Reshaping a nanobody against ribonuclease P protein component 4

The target is ribonuclease P protein component 4 from archaea of the TACK group, a subunit of the enzyme that trims the 5′ ends of precursor tRNAs.

Target sequence: MKGKSEIRDLARQRIRWLFKLAYDETRKGNYGRARRYAELIIRVAEKGKIRVPRSIKRSICKNCRVILIPGLTARVRIRSEGSKGSHVIVTCTLCGWMKRYYIKAGIYEKKGEGVNKGSKA

The site spans a helix bearing Arg54, Ser55, Arg58 and Ser59, a loop with Leu68 and Pro70, and strands that present Val76, Ile78, Val88, Val90, Tyr101, Tyr102 and Ile103. Loop residues such as Ser83, Ala105 and Ile107 complete it. The binder is a nanobody, numbered straight along its chain, with no antibody numbering scheme.

Starting nanobody: QVQLVESGGGLVQAGGSLRLSCAASGYIFYYDLLGWYRQAPGKERELVAGIIIFFGFRYYADSVKGRFTISRDNAKNTVYLQMNSLKPEDTAVYYCAAFIFSDDRLNYWGQGTQVTVSS

Folding the sequences together gives this model.
Amino acid sequence: MKGKSEIRDLARQRIRWLFKLAYDETRKGNYGRARRYAELIIRVAEKGKIRVPRSIKRSICKNCRVILIPGLTARVRIRSEGSKGSHVIVTCTLCGWMKRYYIKAGIYEKKGEGVNKGSKA
Amino acid sequence: QVQLVESGGGLVQAGGSLRLSCAASGYIFYYDLLGWYRQAPGKERELVAGIIIFFGFRYYADSVKGRFTISRDNAKNTVYLQMNSLKPEDTAVYYCAAFIFSDDRLNYWGQGTQVTVSS
Repeated sequence: MKGKSEIRDLARQRIRWLFKLAYDETRKGNYGRARRYAELIIRVAEKGKIRVPRSIKRSICKNCRVILIPGLTARVRIRSEGSKGSHVIVTCTLCGWMKRYYIKAGIYEKKGEGVNKGSKA
Repeated sequence: QVQLVESGGGLVQAGGSLRLSCAASGYIFYYDLLGWYRQAPGKERELVAGIIIFFGFRYYADSVKGRFTISRDNAKNTVYLQMNSLKPEDTAVYYCAAFIFSDDRLNYWGQGTQVTVSS
């Protein structure tokens, strides 16, 4: 039986190559082919018992599986929520799927945040 | 754990340029946003420029578009903010930040570096 580390490394290599193929096909406008490669990424991760890297996972539309490329297949905006911070809005221009990612902007002294970055300065 | 150290601030005349650097002591590829915030006296801290890691997307506040450029050098683990055509309104403390969107316990700020633009 191959070592679990070797199996996971092979799966990660395949995911990177599949993502490159999906990205290249998306740039060419071959969205059907790009979607097939994105679906293969998911299956390779499942078989290899690994998670898809976060950067790759967030670049795949959850609804239509196209690769999200800002300015081509995705619109990315940052929207202020006033003093509470901001959020990133990603919209798939092909199917309308949308995801919000929240950015908490403040340096907290207010709630005893466990990790107070900058305080070491 | 990550420490962020800014450098490159200072006093500059309007129309001038400065380049801010942010050296990170730890591995920053897990972060969702690498960015620069600024805070002028009496104002709230605002996001000036950022890199959304998973897209390579670069965000700029409207007030700095065309004048400021964010970049990074992964080999040196450093984020840069090139600031051109500086205006007195750009005067602020500038902070480097590395954030994970869903867990603010892992959000890191630098100490800040003062940028002062004289008219």

Every structure and binding outcome here is a computed estimate, and none has been tested in the lab. Each design makes one swap in the working design, meaning the best so far, and is compared with it.

Which way does predicted binding move with I52M? Downward. The nanobody's Ile52, in CDR2, only grazes the target's Val76 and Val88, and with methionine there the model cannot place the nanobody reliably. So little contact does not explain the drop, though the branched isoleucine may help support its loop.

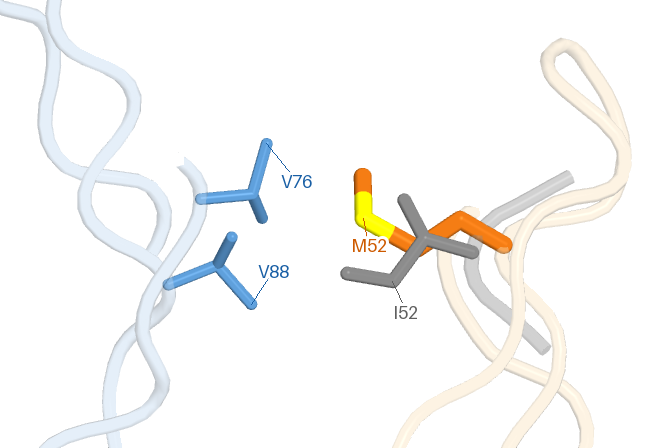
I52M laid onto the earlier design's pose near target Val76 and Val88, with the old side chain gray, the new one orange and target residues blue. These views use one predicted model apiece and draw its polar contacts as dashes; the description keeps to bonds found in a majority of the models.

Is the D104W design predicted to outperform the working design? No, it underperforms. The nanobody's Asp104, in CDR3, has no consistent contact with the target, and the tryptophan version has no dependable docking. No lost contact accounts for this, but a large, greasy ring may sit poorly where a small charged group was.

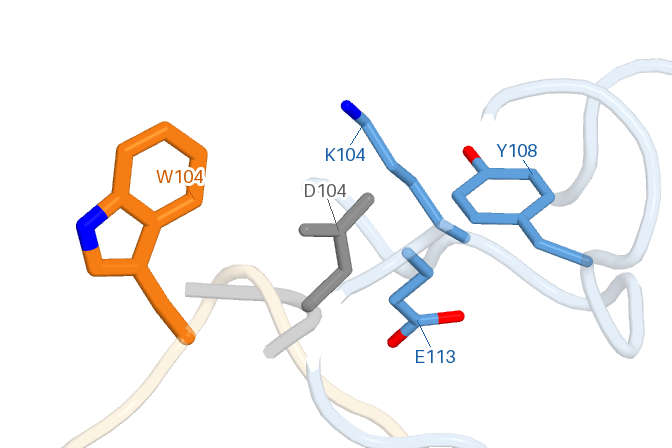
D104W overlaid on the earlier pose, with target Lys104, Tyr108 and Glu113.

If you were thinking of ordering L106K, should you expect it to bind better or worse? Worse; predicted binding drops. Leu106 in CDR3 just brushes the target's Lys117, and the lysine version leaves the complex uncertain. One possible reason is that added positive charge is unwelcome near a target so rich in lysine and arginine.

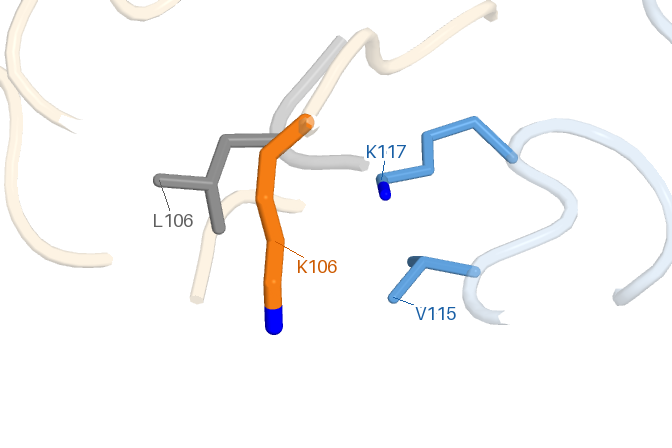
L106K overlaid on the earlier pose, with target Val115 and Lys117.

Would F101T help or hurt the modeled interaction? Hurt. Phe101 in CDR3 lies against the target's Val88, Tyr101 and Ile103, a hydrophobic surface well suited to an aromatic ring. With threonine, no convincing binding arrangement emerges, probably because it is too short and polar to cover that surface.

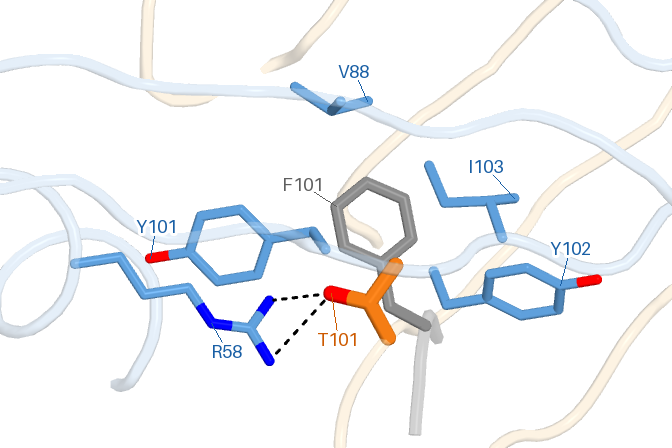
F101T with target Arg58, Val88, Tyr101, Tyr102 and Ile103.

Where does F54I take predicted binding? Down. Phe54 in CDR2 rests against the target's Ser55, Arg58 and Tyr101, and the isoleucine version cannot be docked with confidence. Isoleucine keeps the hydrophobicity but lacks the flat face that an aromatic ring can offer an arginine or a tyrosine.

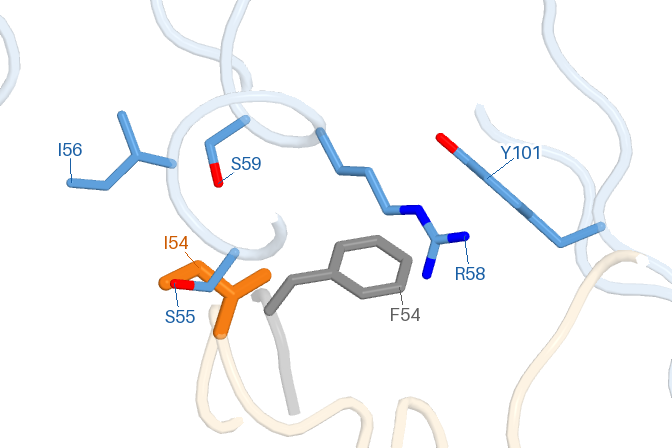
F54I overlaid on the earlier pose, with target Ser55, Ile56, Arg58, Ser59 and Tyr101.

Does F99L beat the working design in the predictions? Yes, by a wide margin. Phe99 in CDR3 presses against the target's Ile103, whereas leucine hardly reaches it, and the nanobody shifts on the target. Contact at this position shrinks, so the gain may come from a smaller side chain letting the rest of the interface settle. F99L is carried forward.

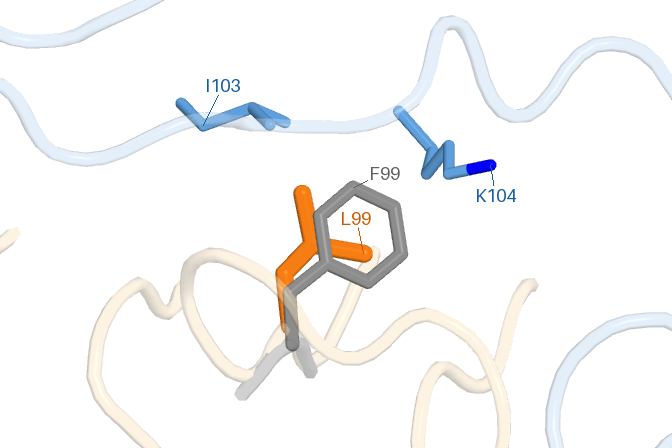
F99L with target Ile103 and Lys104.

Would an order for D32Y get you a better or worse predicted binder? A much worse one. Asp32 in CDR1 forms salt bridges with the target's Arg54 and Arg58, and with tyrosine the model finds no trustworthy complex. A neutral ring cannot replace that charge pairing, which likely anchors the nanobody to the helix.

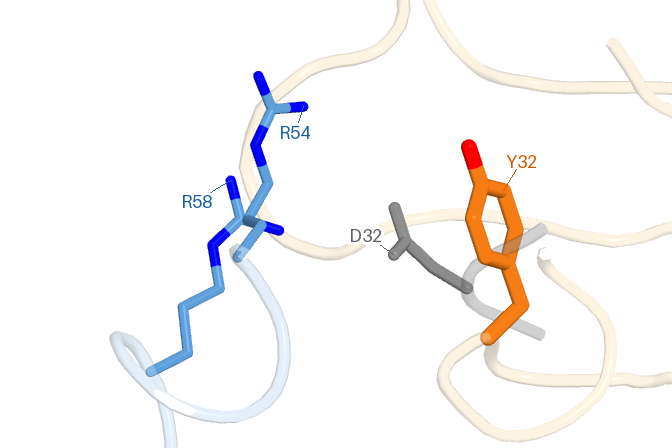
D32Y with target Arg54 and Arg58.

Is Y30G expected to help or hurt? Neither, really. Tyr30 in CDR1 hydrogen bonds to the target's Arg54 through its backbone, and glycine keeps that bond. The ring appears to add little, but removing it brings no clear gain, so the working design keeps Tyr30.

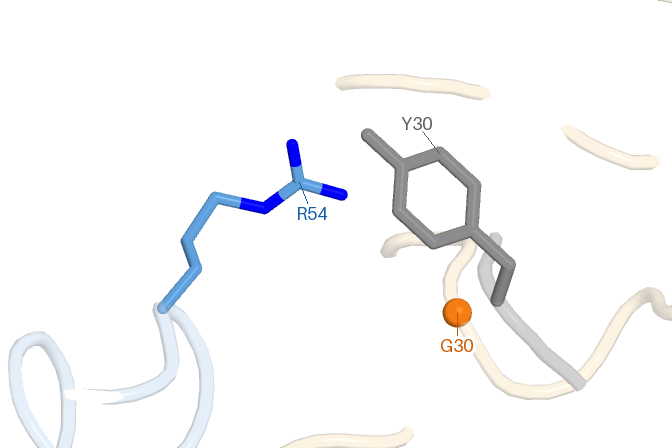
Y30G with target Arg54.

Which way does predicted binding go with F54I now that Leu99 is in place? Sharply downward. The nanobody's Phe54 still sits against the target's Ser55, Arg58 and Tyr101, and isoleucine again leaves the docking unresolved. Seeing this in both backgrounds strengthens the case that hydrophobicity alone is not enough here.

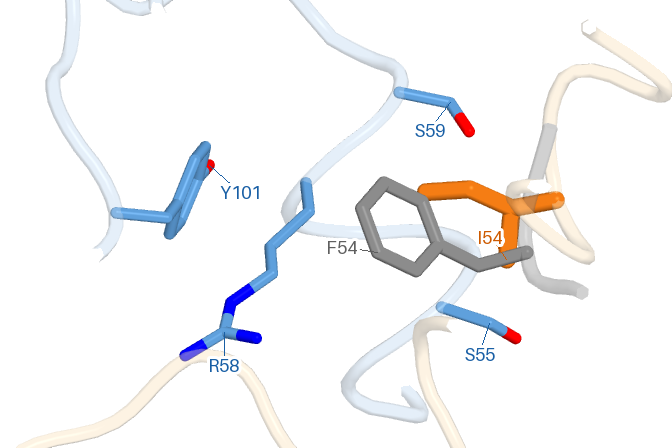
F54I with target Ser55, Arg58, Ser59 and Tyr101.

Does the F55W design outperform the working design? No, it is predicted to fall far short. Phe55 in CDR2 fits against the target's Leu68, Pro70, Val76 and Val90. Tryptophan keeps most of that packing and trades its hydrophobic contact with Leu68 for a hydrogen bond to that residue's backbone. But the nanobody moves, its Phe54 loses the target's Tyr101, and its Phe57 loses Pro70. The larger ring seems to push its neighbors out of place, at a cost the new bond does not repay.

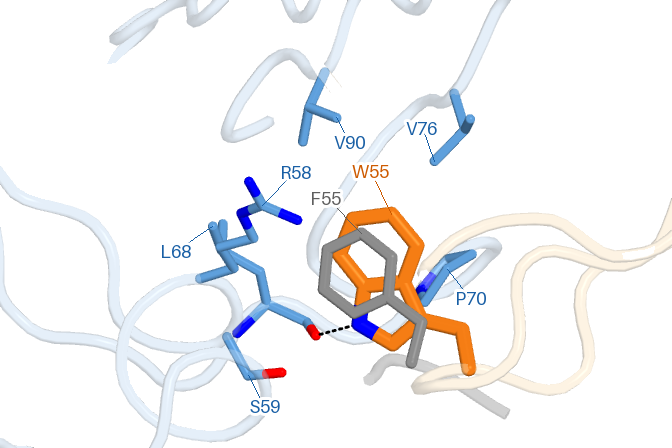
F55W with target Arg58, Ser59, Leu68, Pro70, Val76 and Val90.

Before ordering Y59M, would you expect tighter or weaker binding? Weaker, according to the prediction. Tyr59 in CDR2 leans on the target's Ile78, and methionine does too, though the nanobody changes position. The contact alone does not explain the difference; a rigid ring may brace the interface better than a flexible chain.

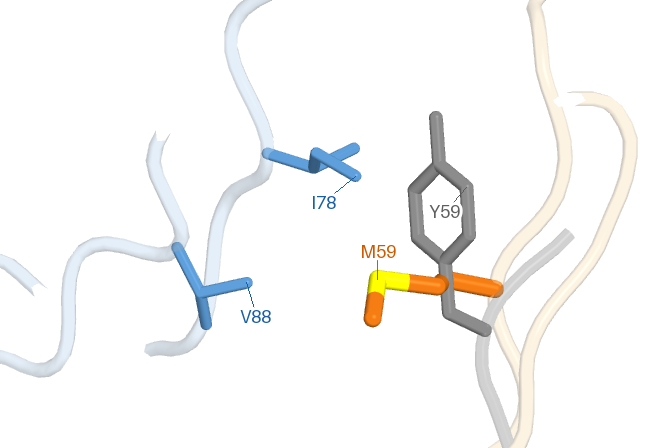
Y59M with target Ile78 and Val88.

Would Y59W help or hurt predicted binding? Hurt, badly. Where the nanobody's Tyr59 meets the target's Ile78, tryptophan yields no reliable complex. Taken with the methionine result, this suggests that the spot suits tyrosine's particular size and shape, and that neither a greasy chain nor a bigger ring will substitute.

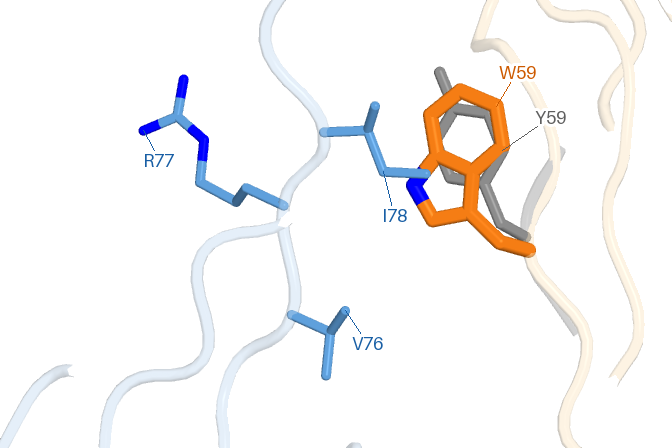
Y59W overlaid on the earlier pose, with target Val76, Arg77 and Ile78.

In which direction does S102D move predicted binding? Upward. Ser102 in CDR3 makes a backbone-to-backbone hydrogen bond with the target's Tyr102. Aspartate keeps it and adds a side-chain hydrogen bond to the same residue's backbone. This probably fastens CDR3 more firmly to the strand, and a negative charge may also suit the basic target. S102D joins F99L in the working design.

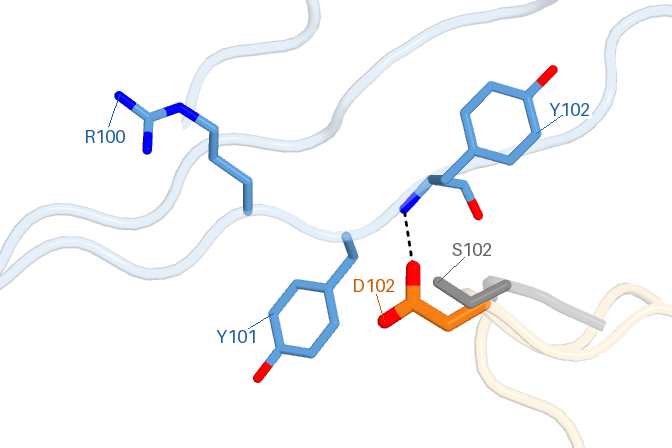
S102D with target Arg100, Tyr101 and Tyr102.

Does L33I come out ahead in modeled binding? No, it falls behind. In the working design, Leu33 in CDR1 only skims the target's Ile103, while isoleucine packs against it. The closer contact does not explain the loss. Isoleucine branches right next to the backbone, which may fit less well beside the nanobody's Asp32.

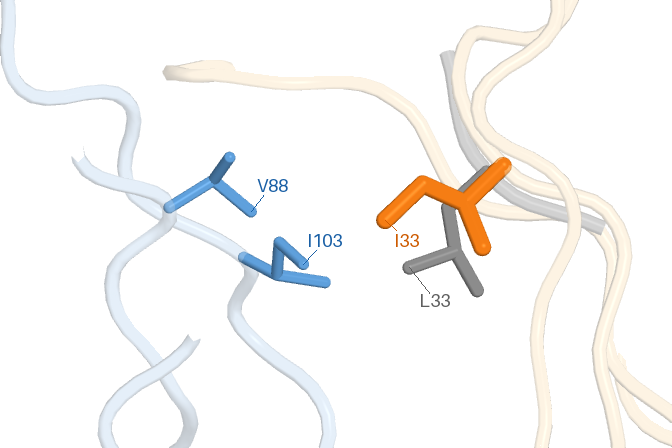
L33I with target Val88 and Ile103.

If F54E were on your order form, would it be the better or worse predicted binder? Worse by far. The nanobody's Phe54 lies against the target's Ser55, Arg58 and Tyr101, and its backbone now hydrogen bonds to Ser59. Glutamate might look like a partner for Arg58, yet the model gives it no settled binding mode. As with isoleucine, the missing aromatic ring is the likely cause.

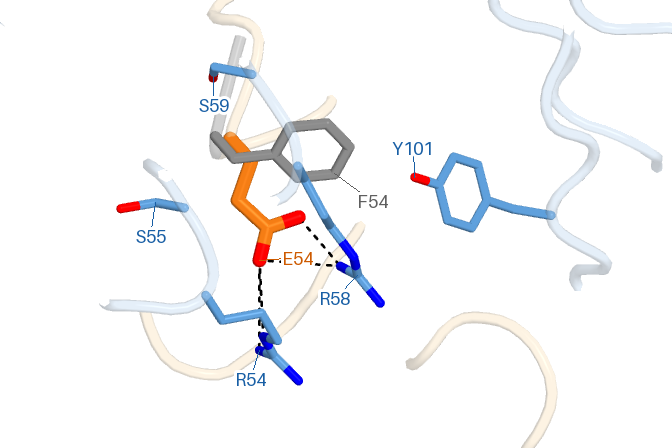
F54E with target Arg54, Ser55, Arg58, Ser59 and Tyr101.

Does F55L help or hurt the computed interaction? It helps. Leucine in this CDR2 position keeps phenylalanine's contacts with the target's Leu68, Pro70 and Val90. It gives up Val76, and the nanobody's Ile52 comes away from the target's Val88. Those losses do not explain a gain, but alongside the tryptophan result they suggest a tight hydrophobic patch that prefers a compact side chain. The working design takes on F55L.

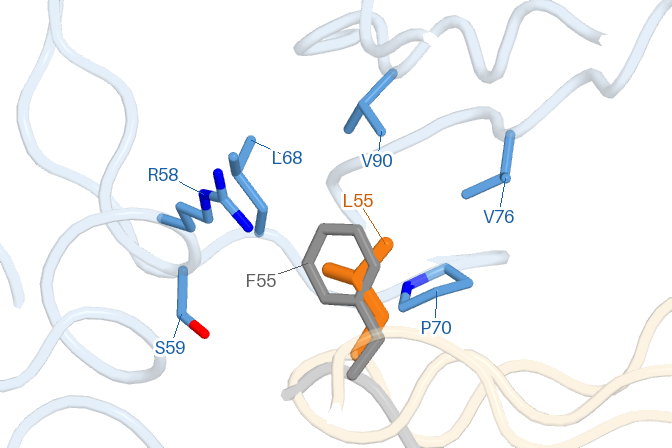
F55L with target Arg58, Ser59, Leu68, Pro70, Val76 and Val90.

Where does predicted binding go with L99I? Nowhere; it stays about flat. Isoleucine in CDR3 sits against the target's Ile103, which Leu99 scarcely meets. The nanobody also shifts, and its framework Trp109 loses the target's Ile107, so the changes may cancel. Both aliphatic residues appear to suit this position, and Leu99 stays.

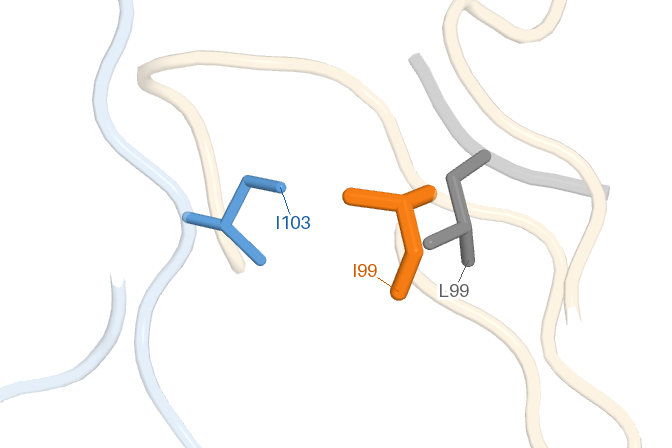
L99I with target Ile103.

Is the F57Y design expected to outperform the working design? No, they perform about alike. Phe57 in CDR2 covers the target's Pro70 and Val76, and tyrosine does the same, with no new hydrogen bond from its hydroxyl. The nanobody's Trp109 loses the target's Ile107 here too, without a clear penalty. The shared ring probably does the work, and Phe57 is kept.

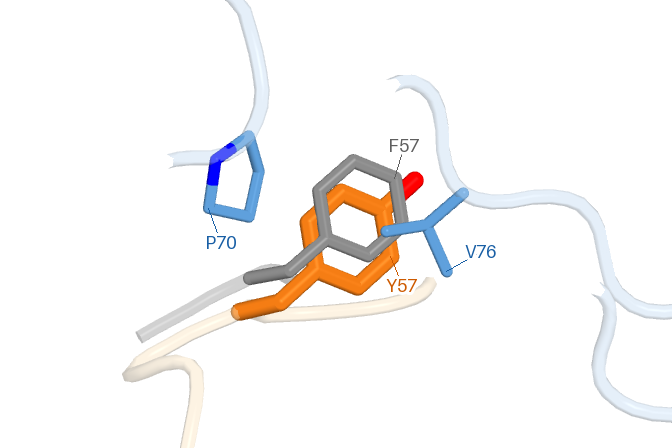
F57Y with target Pro70 and Val76.

The best design overall carries F99L, S102D and F55L. It is predicted to bind far better than the starting nanobody, and its interface is modeled with confidence.

Final nanobody: QVQLVESGGGLVQAGGSLRLSCAASGYIFYYDLLGWYRQAPGKERELVAGIIIFLGFRYYADSVKGRFTISRDNAKNTVYLQMNSLKPEDTAVYYCAALIFDDDRLNYWGQGTQVTVSS

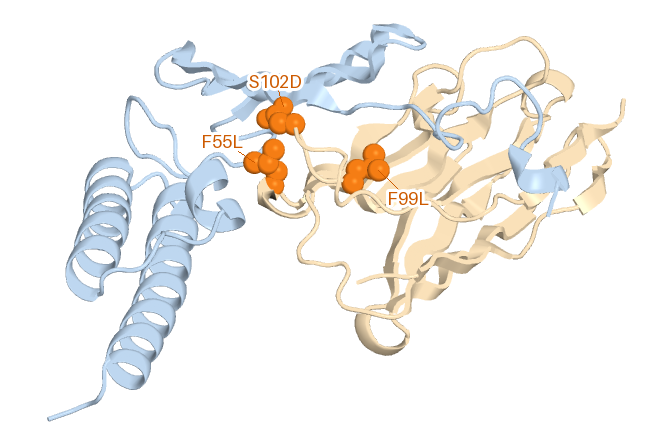
The whole final complex, with the target pale blue, the nanobody pale orange and the side chains that differ from the start as orange spheres.

So what does this target want from a binder? At the helix, the predictions favor aspartate at nanobody position 32, paired with the target's Arg54 and Arg58, and phenylalanine at 54, against its Ser55, Arg58 and Tyr101. Across the hydrophobic surface, they favor a compact leucine at 55 for the target's Leu68, Pro70 and Val90, either phenylalanine or tyrosine at 57 for Pro70 and Val76, and tyrosine at 59 for Ile78. In CDR3, they favor leucine or isoleucine at 99, phenylalanine at 101 over the target's Val88, Tyr101 and Ile103, and aspartate at 102, bonded to the backbone of its Tyr102.

Position 30 seems to contribute mainly through its backbone. The nanobody's framework also takes part in the final model, with Tyr37, Arg45 and Trp109 around the target's Ala105 and Ile107, Glu44 at its Gly82 and Ser83, and Leu47 at its Ile78, though none of these was swapped.

The predictions argue against tryptophan at nanobody positions 55, 59 and 104, against lysine at 106, and against giving up the charge at 32 or the rings at 54, 59 and 101. Even lightly engaged residues, such as the nanobody's Leu33 and Ile52, fare better than their similar replacements. On this target, modeled binding appears to depend more on how well each side chain fits than on how much it touches.